Side-chain changes in a minibinder against an Alr4036 family protein

The target is the pyridoxamine 5'-phosphate oxidase Alr4036 family FMN-binding domain-containing protein from Rhodobacterales.

Target sequence: MSDRPETLADLLQMAETALTRGVADRRHPARHPVLATIGADGPEQRVLVLRGWSDAIARLQTDAATAKVRELTADPRCALHFWVPRQDLQIRLAGRATLTPGSAEDWERMPDHARHVYGGTPTPGTPMDGPDAFEPGAELARFTVLTVTCARMEVLHLGRDRHVRAVFQRANGAWDGQWIAP

Starting binder sequence: DGSDEEDAAFDEYNRKEFLKIYAENKPSMSKGQFKLMMKLKKIFFNGDSEEERSDAMETALQLFVFR

Here is the predicted structure of the unmutated complex.
């Protein structure tokens, strides 16, 4: 059964709802977007976990010692891509990243196994002689909040009856939408 | 809110995916990584709630897949 958006507001609401669902529900596909960054040798990308979405600001978490942190420090422009197959929905966000230390309070609330996402030696991307050289660790100093302030959202809905697509630009705390060719 | 049948089918799918992550990474795990994986496996299979099990699955993805 297709869910058919009739207006720009309908389409925007579908996208906002999907992103909110990704924040709240670990099983929802919008929870695991692809983050695209600008690397020294061209585009780079990887999956991250969407932890927050409010006022066109996406919040994620990462390890300070990763390439994406160095890439975003050098060039903060980035994008997030979401594919939600059961809703026939693709969402593309573009914006600029800010990196800040994760709070000690959040670190202490985290279960011990989850802290190991932010640690380990050698650091990510470092050459190793074999897989046994890697030792997990958990380091507060590596716990980093990645905040994307989004200027642009593109939404594509692939309904059974028709495909619609719109671009939304962020201005004055609101989205200004325009239908575009799907 | 989901039915018990939908939750059971989703849980079975997630069990298969967790065991796949385990099997694919087991030959290359360091000793420390193996300890972490065993801890996650225990939480995933013995967790009291779908939230606990989903969290263990997501942590495994972050540690072994979303690198």
């Amino acid at each position: 059964m297709s869910d058919r958006p009739e207006t720009l507001a309908d389409l925007l609401q579908m996208a906002e709802t999907a992103l909110t669902r990704g924040v709240a529900d670990r099983r929802h596909p919008a929870r695991h977007p692809v983050l695209a960054t600008i690397g020294a040798d061209g585009p780079e990308q990887r999956v991250l976990v969407l932890r927050g979405w409010s006022d066109a600001i996406a919040r994620l978490q990462t390890d300070a010692a990763t390439a994406k942190v160095r890439e975003l420090t050098a060039d903060p422009r980035c994008a997030l891509h979401f594919w939600v197959p059961r809703q026939d929905l693709q969402i593309r966000l573009a914006g600029r990243a800010t990196l800040t230390p994760g709070s000690a309070e959040d670190w202490e609330r985290m279960p011990d196994h989850a802290r190991h996402v932010y640690g380990g030696t050698p650091t990510p991307g470092t050459p190793m002689d074999g897989p046994d050289a890697f030792e997990p660790g958990a380091e507060l100093a590596r716990f980093t909040v990645l905040t994307v302030t989004c200027a642009r959202m593109e939404v594509l809905h692939l309904g059974r009856d028709r495909h619609v697509r719109a671009v939304f630009q962020r201005a004055n705390g609101a989205w200004d939408g325009q239908w575009i060719a799907p | 809110d989901g039915s018990d049948e939908e939750d059971a089918a989703f849980d079975e799918y997630n069990r298969k995916e967790f065991l796949k992550i385990y099997a694919e990474n087991k030959p290359s795990m360091s000793k420390g990584q193996f300890k972490l994986m065993m801890k996650l496996k225990k939480i995933f299979f013995n967790g009291d709630s779908e939230e606990e099990r989903s969290d263990a699955m997501e942590t495994a993805l972050q540690l072994f897949v979303f690198r």

All structures and binding outcomes here are computed predictions that only experiments could confirm.

Step 1. Changing D to W at position 55 and E to L at position 58, both in binder helix 3, gives a far poorer predicted binder. Originally, both acids form salt bridges with target R26, while E58 also pairs with target R31, hydrogen bonds to H32 and lies against V49. The variant cannot be placed reliably on the target. Removing negative charge beside these arginines is a plausible cause, though the effects of the two changes cannot be separated. The starting sequence remains the working design.

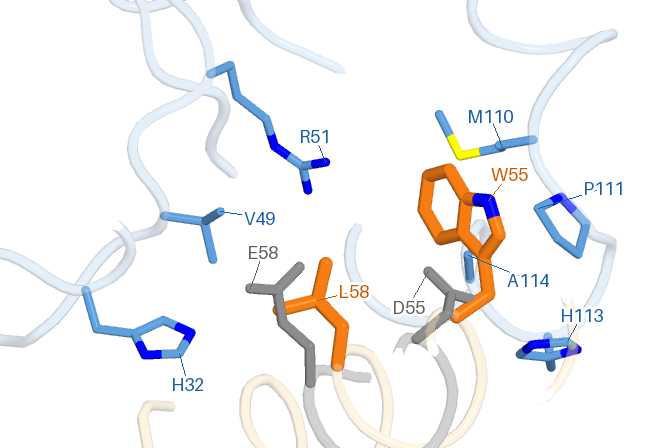
D to W at position 55 and E to L at position 58, with old side chains gray, new ones orange and target residues, including H32, V49 and H113, blue. The close-ups each come from a single predicted structure, whose polar contacts are dashed; the text follows the consensus of the predictions, so the two can differ.

Step 2. With only E to M at position 58, the variant is a far poorer predicted binder. Methionine is long and flexible like glutamate, but cannot form its salt bridges with target R26 and R31, and no dependable bound arrangement emerges. This suggests that nonpolar contact alone is insufficient here. E58 stays.

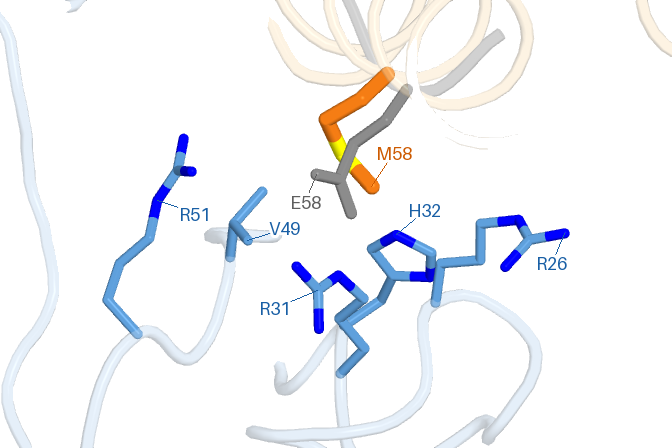
E to M at position 58, with target R26, R31, H32, V49 and R51.

Step 3. F to L at position 66, in the binder's C-terminal loop, makes a poorer predicted binder. The phenylalanine rests against target H32 and V47, whereas leucine reaches only V47. Elsewhere, binder E50 loses its packing against target R27. The broad aromatic ring probably spans its site better than the smaller branched chain, and F66 is retained.

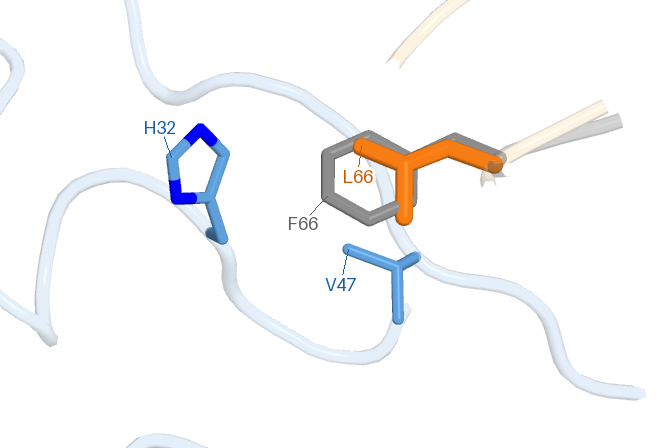
F to L at position 66, beside target H32 and V47.

Step 4. After E to D at position 51, in helix 3, the design is a comparable predicted binder. Either acid forms a salt bridge with target R26, so this pairing appears to tolerate a side chain shorter by one methylene group. The working design keeps E51.

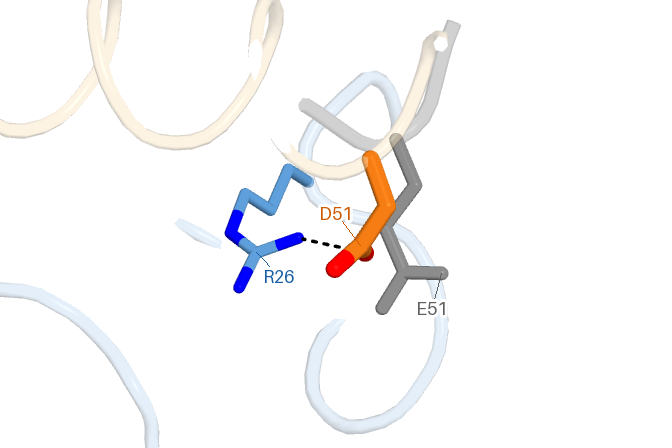
E to D at position 51, beside target R26.

Step 5. D to E at position 55 yields a better predicted binder, which becomes the working design. Aspartate contacts only target R26. Glutamate gives up that salt bridge but still lies along R26, and it also meets target H113 and hydrogen bonds to it. The longer reach to this target helix likely explains the gain, which comes despite binder R67 now sitting near the like charge of target R142.

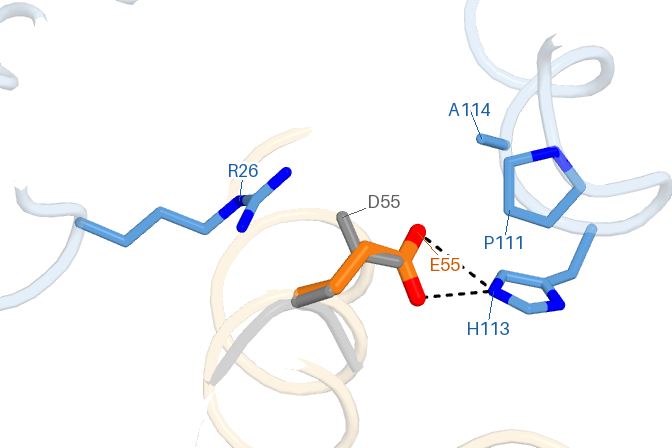
D to E at position 55, with target R26, P111, H113 and A114.

Step 6. The variant combining D to S at position 1 with E to F at position 50 is a better predicted binder, and both changes are carried forward. At the binder's N-terminus, aspartate has no steady partner and serine only grazes target R27. In helix 3, F50 replaces a salt bridge to R27 with packing, plausibly because an aromatic ring suits the flat guanidinium group and aliphatic stem of arginine. Binder E6 also gains a salt bridge with target R27, and binder S54 a hydrogen bond to target R26. Neither change can be credited alone.

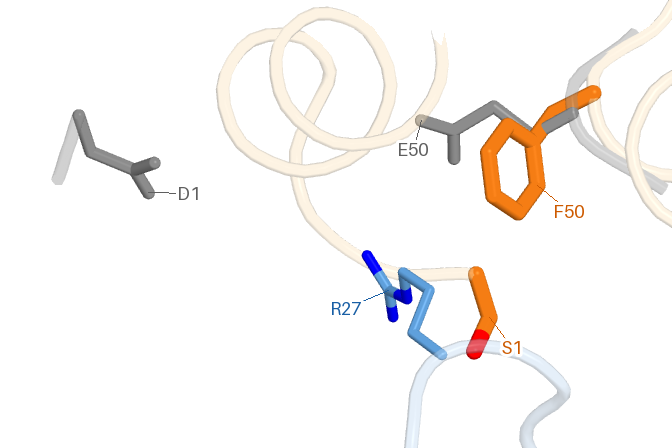
D to S at position 1 and E to F at position 50, with target R27.

Step 7. K to H at position 39, in helix 2, leaves the design neither a better nor a poorer predicted binder. Lysine forms a salt bridge with target D112, while histidine leans against the neighbouring H113. One interaction may roughly compensate for the other, and the change is not adopted.

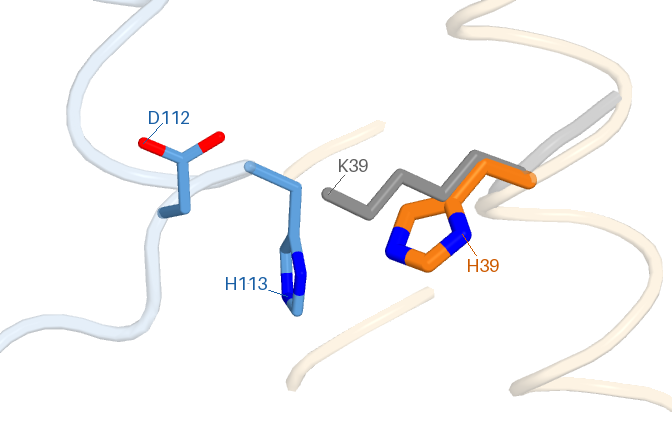
K to H at position 39, beside target D112 and H113.

Step 8. A poorer predicted binder results from reverting E to D at position 55. Aspartate recovers the salt bridge with target R26 but no longer reaches target H113. Binder S54 loses its hydrogen bond to R26, and binder E58 exchanges its contacts with R26 for a salt bridge with target R51. In agreement with step 5, length seems to matter at position 55 even when charge is unchanged. E55 stays.

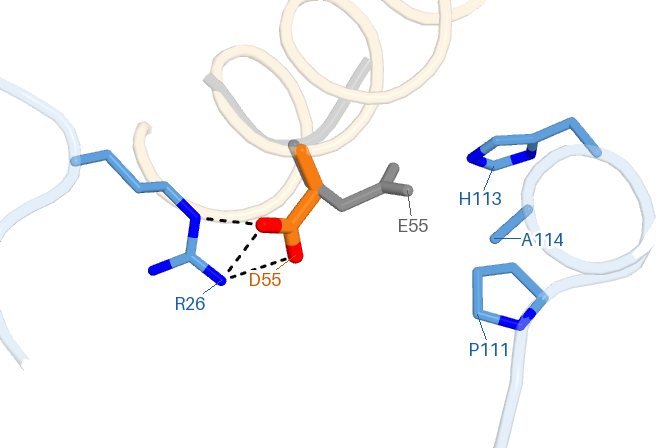
E to D at position 55, with target R26, P111, H113 and A114.

Step 9. Together, S to Q at position 30 and E to K at position 51 produce a far poorer predicted binder. Binder S30, in the loop before helix 2, sits against target D132 and F134 and hydrogen bonds to the F134 backbone. Glutamine bonds to the D132 backbone instead and loses F134. At position 51, lysine replaces the salt bridge to target R26 with a glancing contact between like charges. The binder also loses the S54 hydrogen bond to target R26 and the packing of E55 against target H113. Either change could be responsible, and neither is kept.

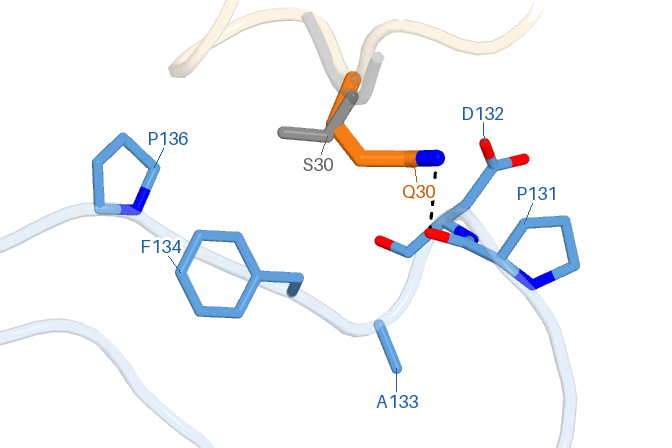
S to Q at position 30, with target P131, D132, A133, F134 and P136.

Step 10. With D to E at position 7 and S to Q at position 54, the design is a poorer predicted binder. In helix 1, D7 forms a salt bridge with target R27, but E7 finds no lasting partner, and binder E6 loses its own bridge to R27. In helix 3, Q54 touches target R26 and R27 but lacks serine's hydrogen bond to R26. Reduced charge pairing around R27 may contribute, although neither change is tested alone. Both are dropped.

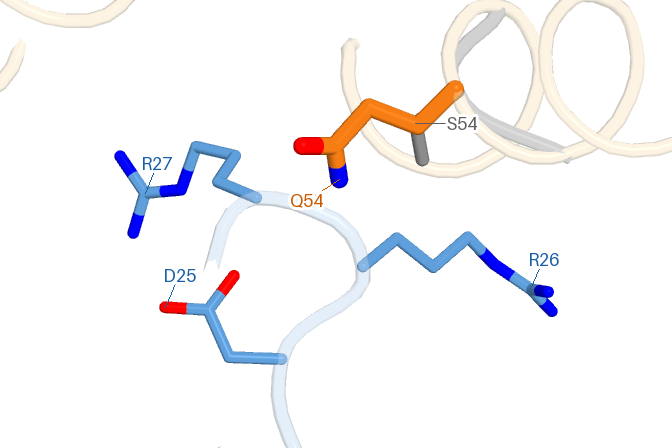
S to Q at position 54, with target D25, R26 and R27.

Step 11. Q to L at position 33, in helix 2, gives about as good a predicted binder as the working design. Glutamine lies against target F134, and leucine covers both F134 and P136, a reasonable match for a nonpolar side chain. Nearby, binder S28 gains contact with target P131 and a backbone hydrogen bond with D132, while binder S30 trades its packing against D132 for a hydrogen bond to target E135. These rearrangements bring no clear net benefit, so Q33 remains.

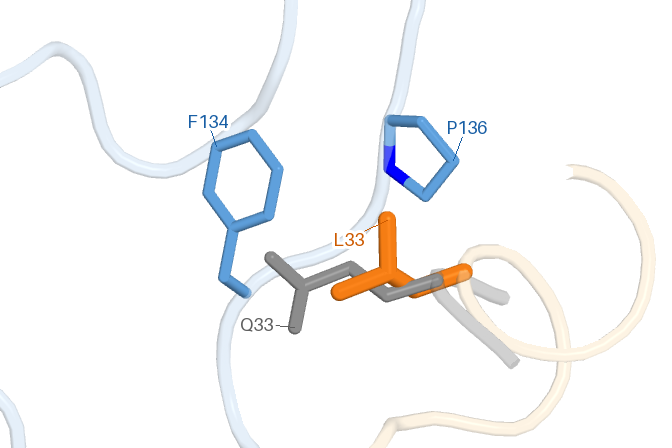
Q to L at position 33, beside target F134 and P136.

Step 12. The variant with E to K at position 58 is a far poorer predicted binder and is set aside. Lysine puts a positive charge where glutamate pairs with target R26 and R31 and hydrogen bonds to H32. The binder's placement becomes uncertain, so repulsion is only an inference. Since neutral methionine also fares badly, loss of the carboxylate may be explanation enough.

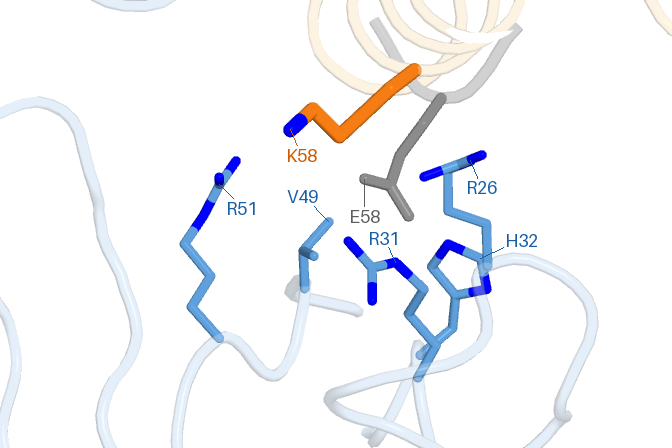
E to K at position 58, with target R26, R31, H32, V49 and R51.

Step 13. Changing F to V at position 44, in helix 2, makes a better predicted binder and sets a new working design. Neither side chain is in steady contact with the target, and binder S54 loses its hydrogen bond to target R26, so the contacts do not explain the gain. An effect on the packing of the binder's own helices is possible.

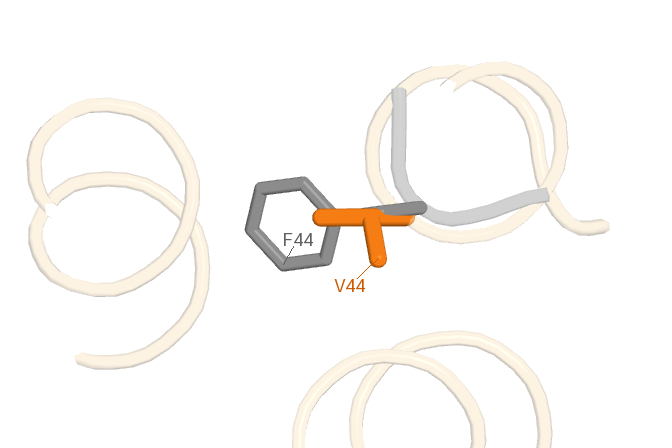
F to V at position 44, with no target residue near enough to be drawn.

Step 14. E to W at position 55, combined with F to V at position 66, results in a poorer predicted binder. Tryptophan stays against target R26 and spreads over M110, P111 and A114, but loses glutamate's contacts with H113. Valine, like leucine in step 3, keeps target V47 and loses H32. Target R51 gains a salt bridge with binder E58 and loses its hydrogen bond with binder Q62, while binder T59 gains a hydrogen bond to target H113. The missing ring at position 66 could account for the decline, leaving the effect of tryptophan unresolved. Neither change is carried forward.

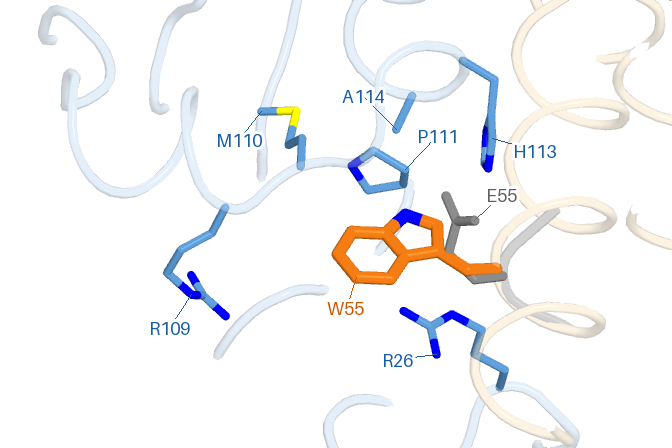
E to W at position 55, with target R26, M110, P111, H113 and A114.

Step 15. Pairing F to Y at position 10 with S to W at position 30 gives a far poorer predicted binder. In helix 1, F10 lies across target R26 and R27; tyrosine keeps the R27 contact and hydrogen bonds to the R26 backbone. Tryptophan rests on target P131 and F134 but lacks serine's hydrogen bond to the F134 backbone. That bond is also lost in step 9, which points toward position 30 without isolating it. The working design is unchanged.

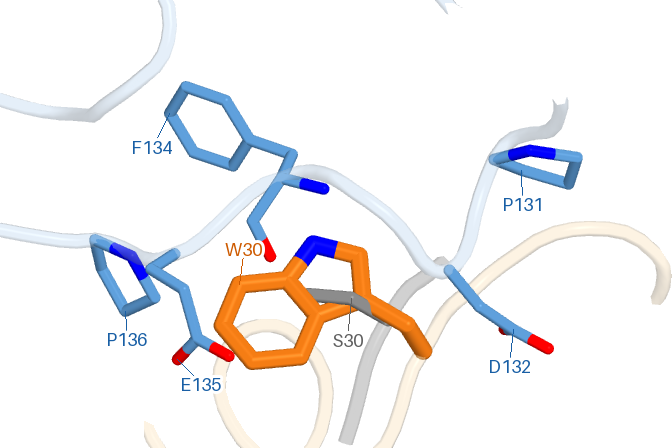
S to W at position 30, with target P131, D132, F134, E135 and P136.

Step 16. With L to E at position 40 and E to D at position 58, the variant is a far poorer predicted binder and is not retained. Binder L40, in helix 2, had rested against target H113, and binder E58 had engaged target R26, R31, H32 and V49. The variant has no reliably modelled position on the target. Aspartate may be too short for those interactions, a charge may be costly in place of leucine, or both.

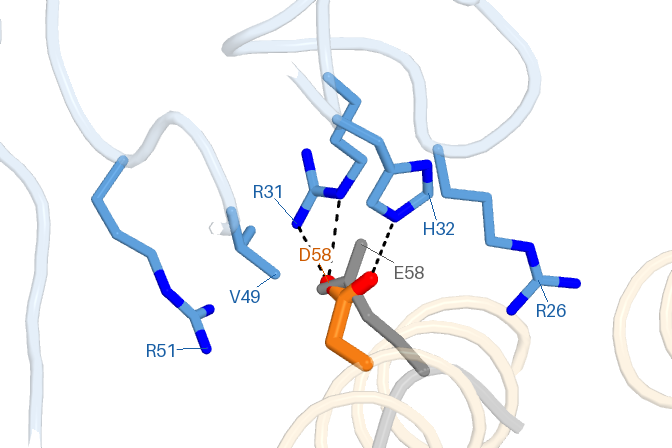
E to D at position 58, with target R26, R31, H32, V49 and R51.

The best design overall is the working design from step 13, a far better predicted binder than the start, with a confidently modelled interface. It carries D to S at position 1, F to V at position 44, E to F at position 50 and D to E at position 55.

Final binder sequence: SGSDEEDAAFDEYNRKEFLKIYAENKPSMSKGQFKLMMKLKKIVFNGDSFEERSEAMETALQLFVFR

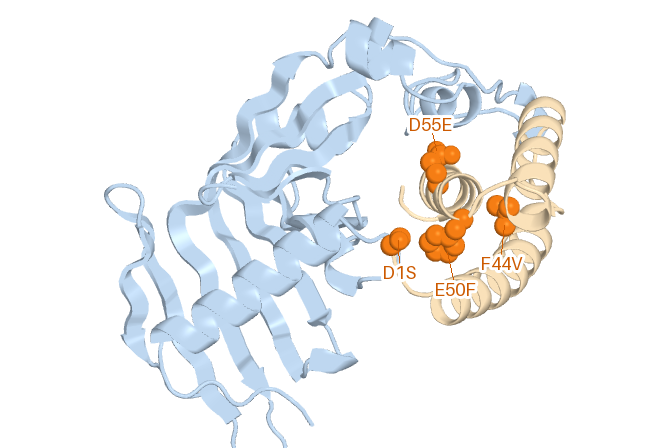
The whole final complex, with the target pale blue, the binder pale orange and side chains that differ from the start as orange spheres.

The predictions favor a binder that meets target R26, R27 and R31 with acidic side chains, supported by aromatic packing. The clearest preference is for glutamate at binder position 58, where it engages target R26, R31 and H32 together. Position 55 favors glutamate over aspartate, apparently for its reach to target H113, whereas position 51 accepts either acid. Binder E6, D7, F10 and F50 surround target R27, although their individual contributions are untested.

Beyond these arginines, the predictions favor phenylalanine at binder position 66, spanning target H32 and V47, and probably a small hydrogen-bonding residue at position 30 for the backbone of target F134. Binder L36, L40, I43 and L63 provide a nonpolar surface for the target helix bearing H113, H116 and V117. Binder position 33 tolerates leucine and position 39 histidine, while valine is preferred to phenylalanine at position 44 without steady target contact. The changes to avoid are a nonpolar or positive residue at position 58 and a smaller aliphatic residue at 66. Paired changes also counsel against bulk at position 30 and a positive charge at 51.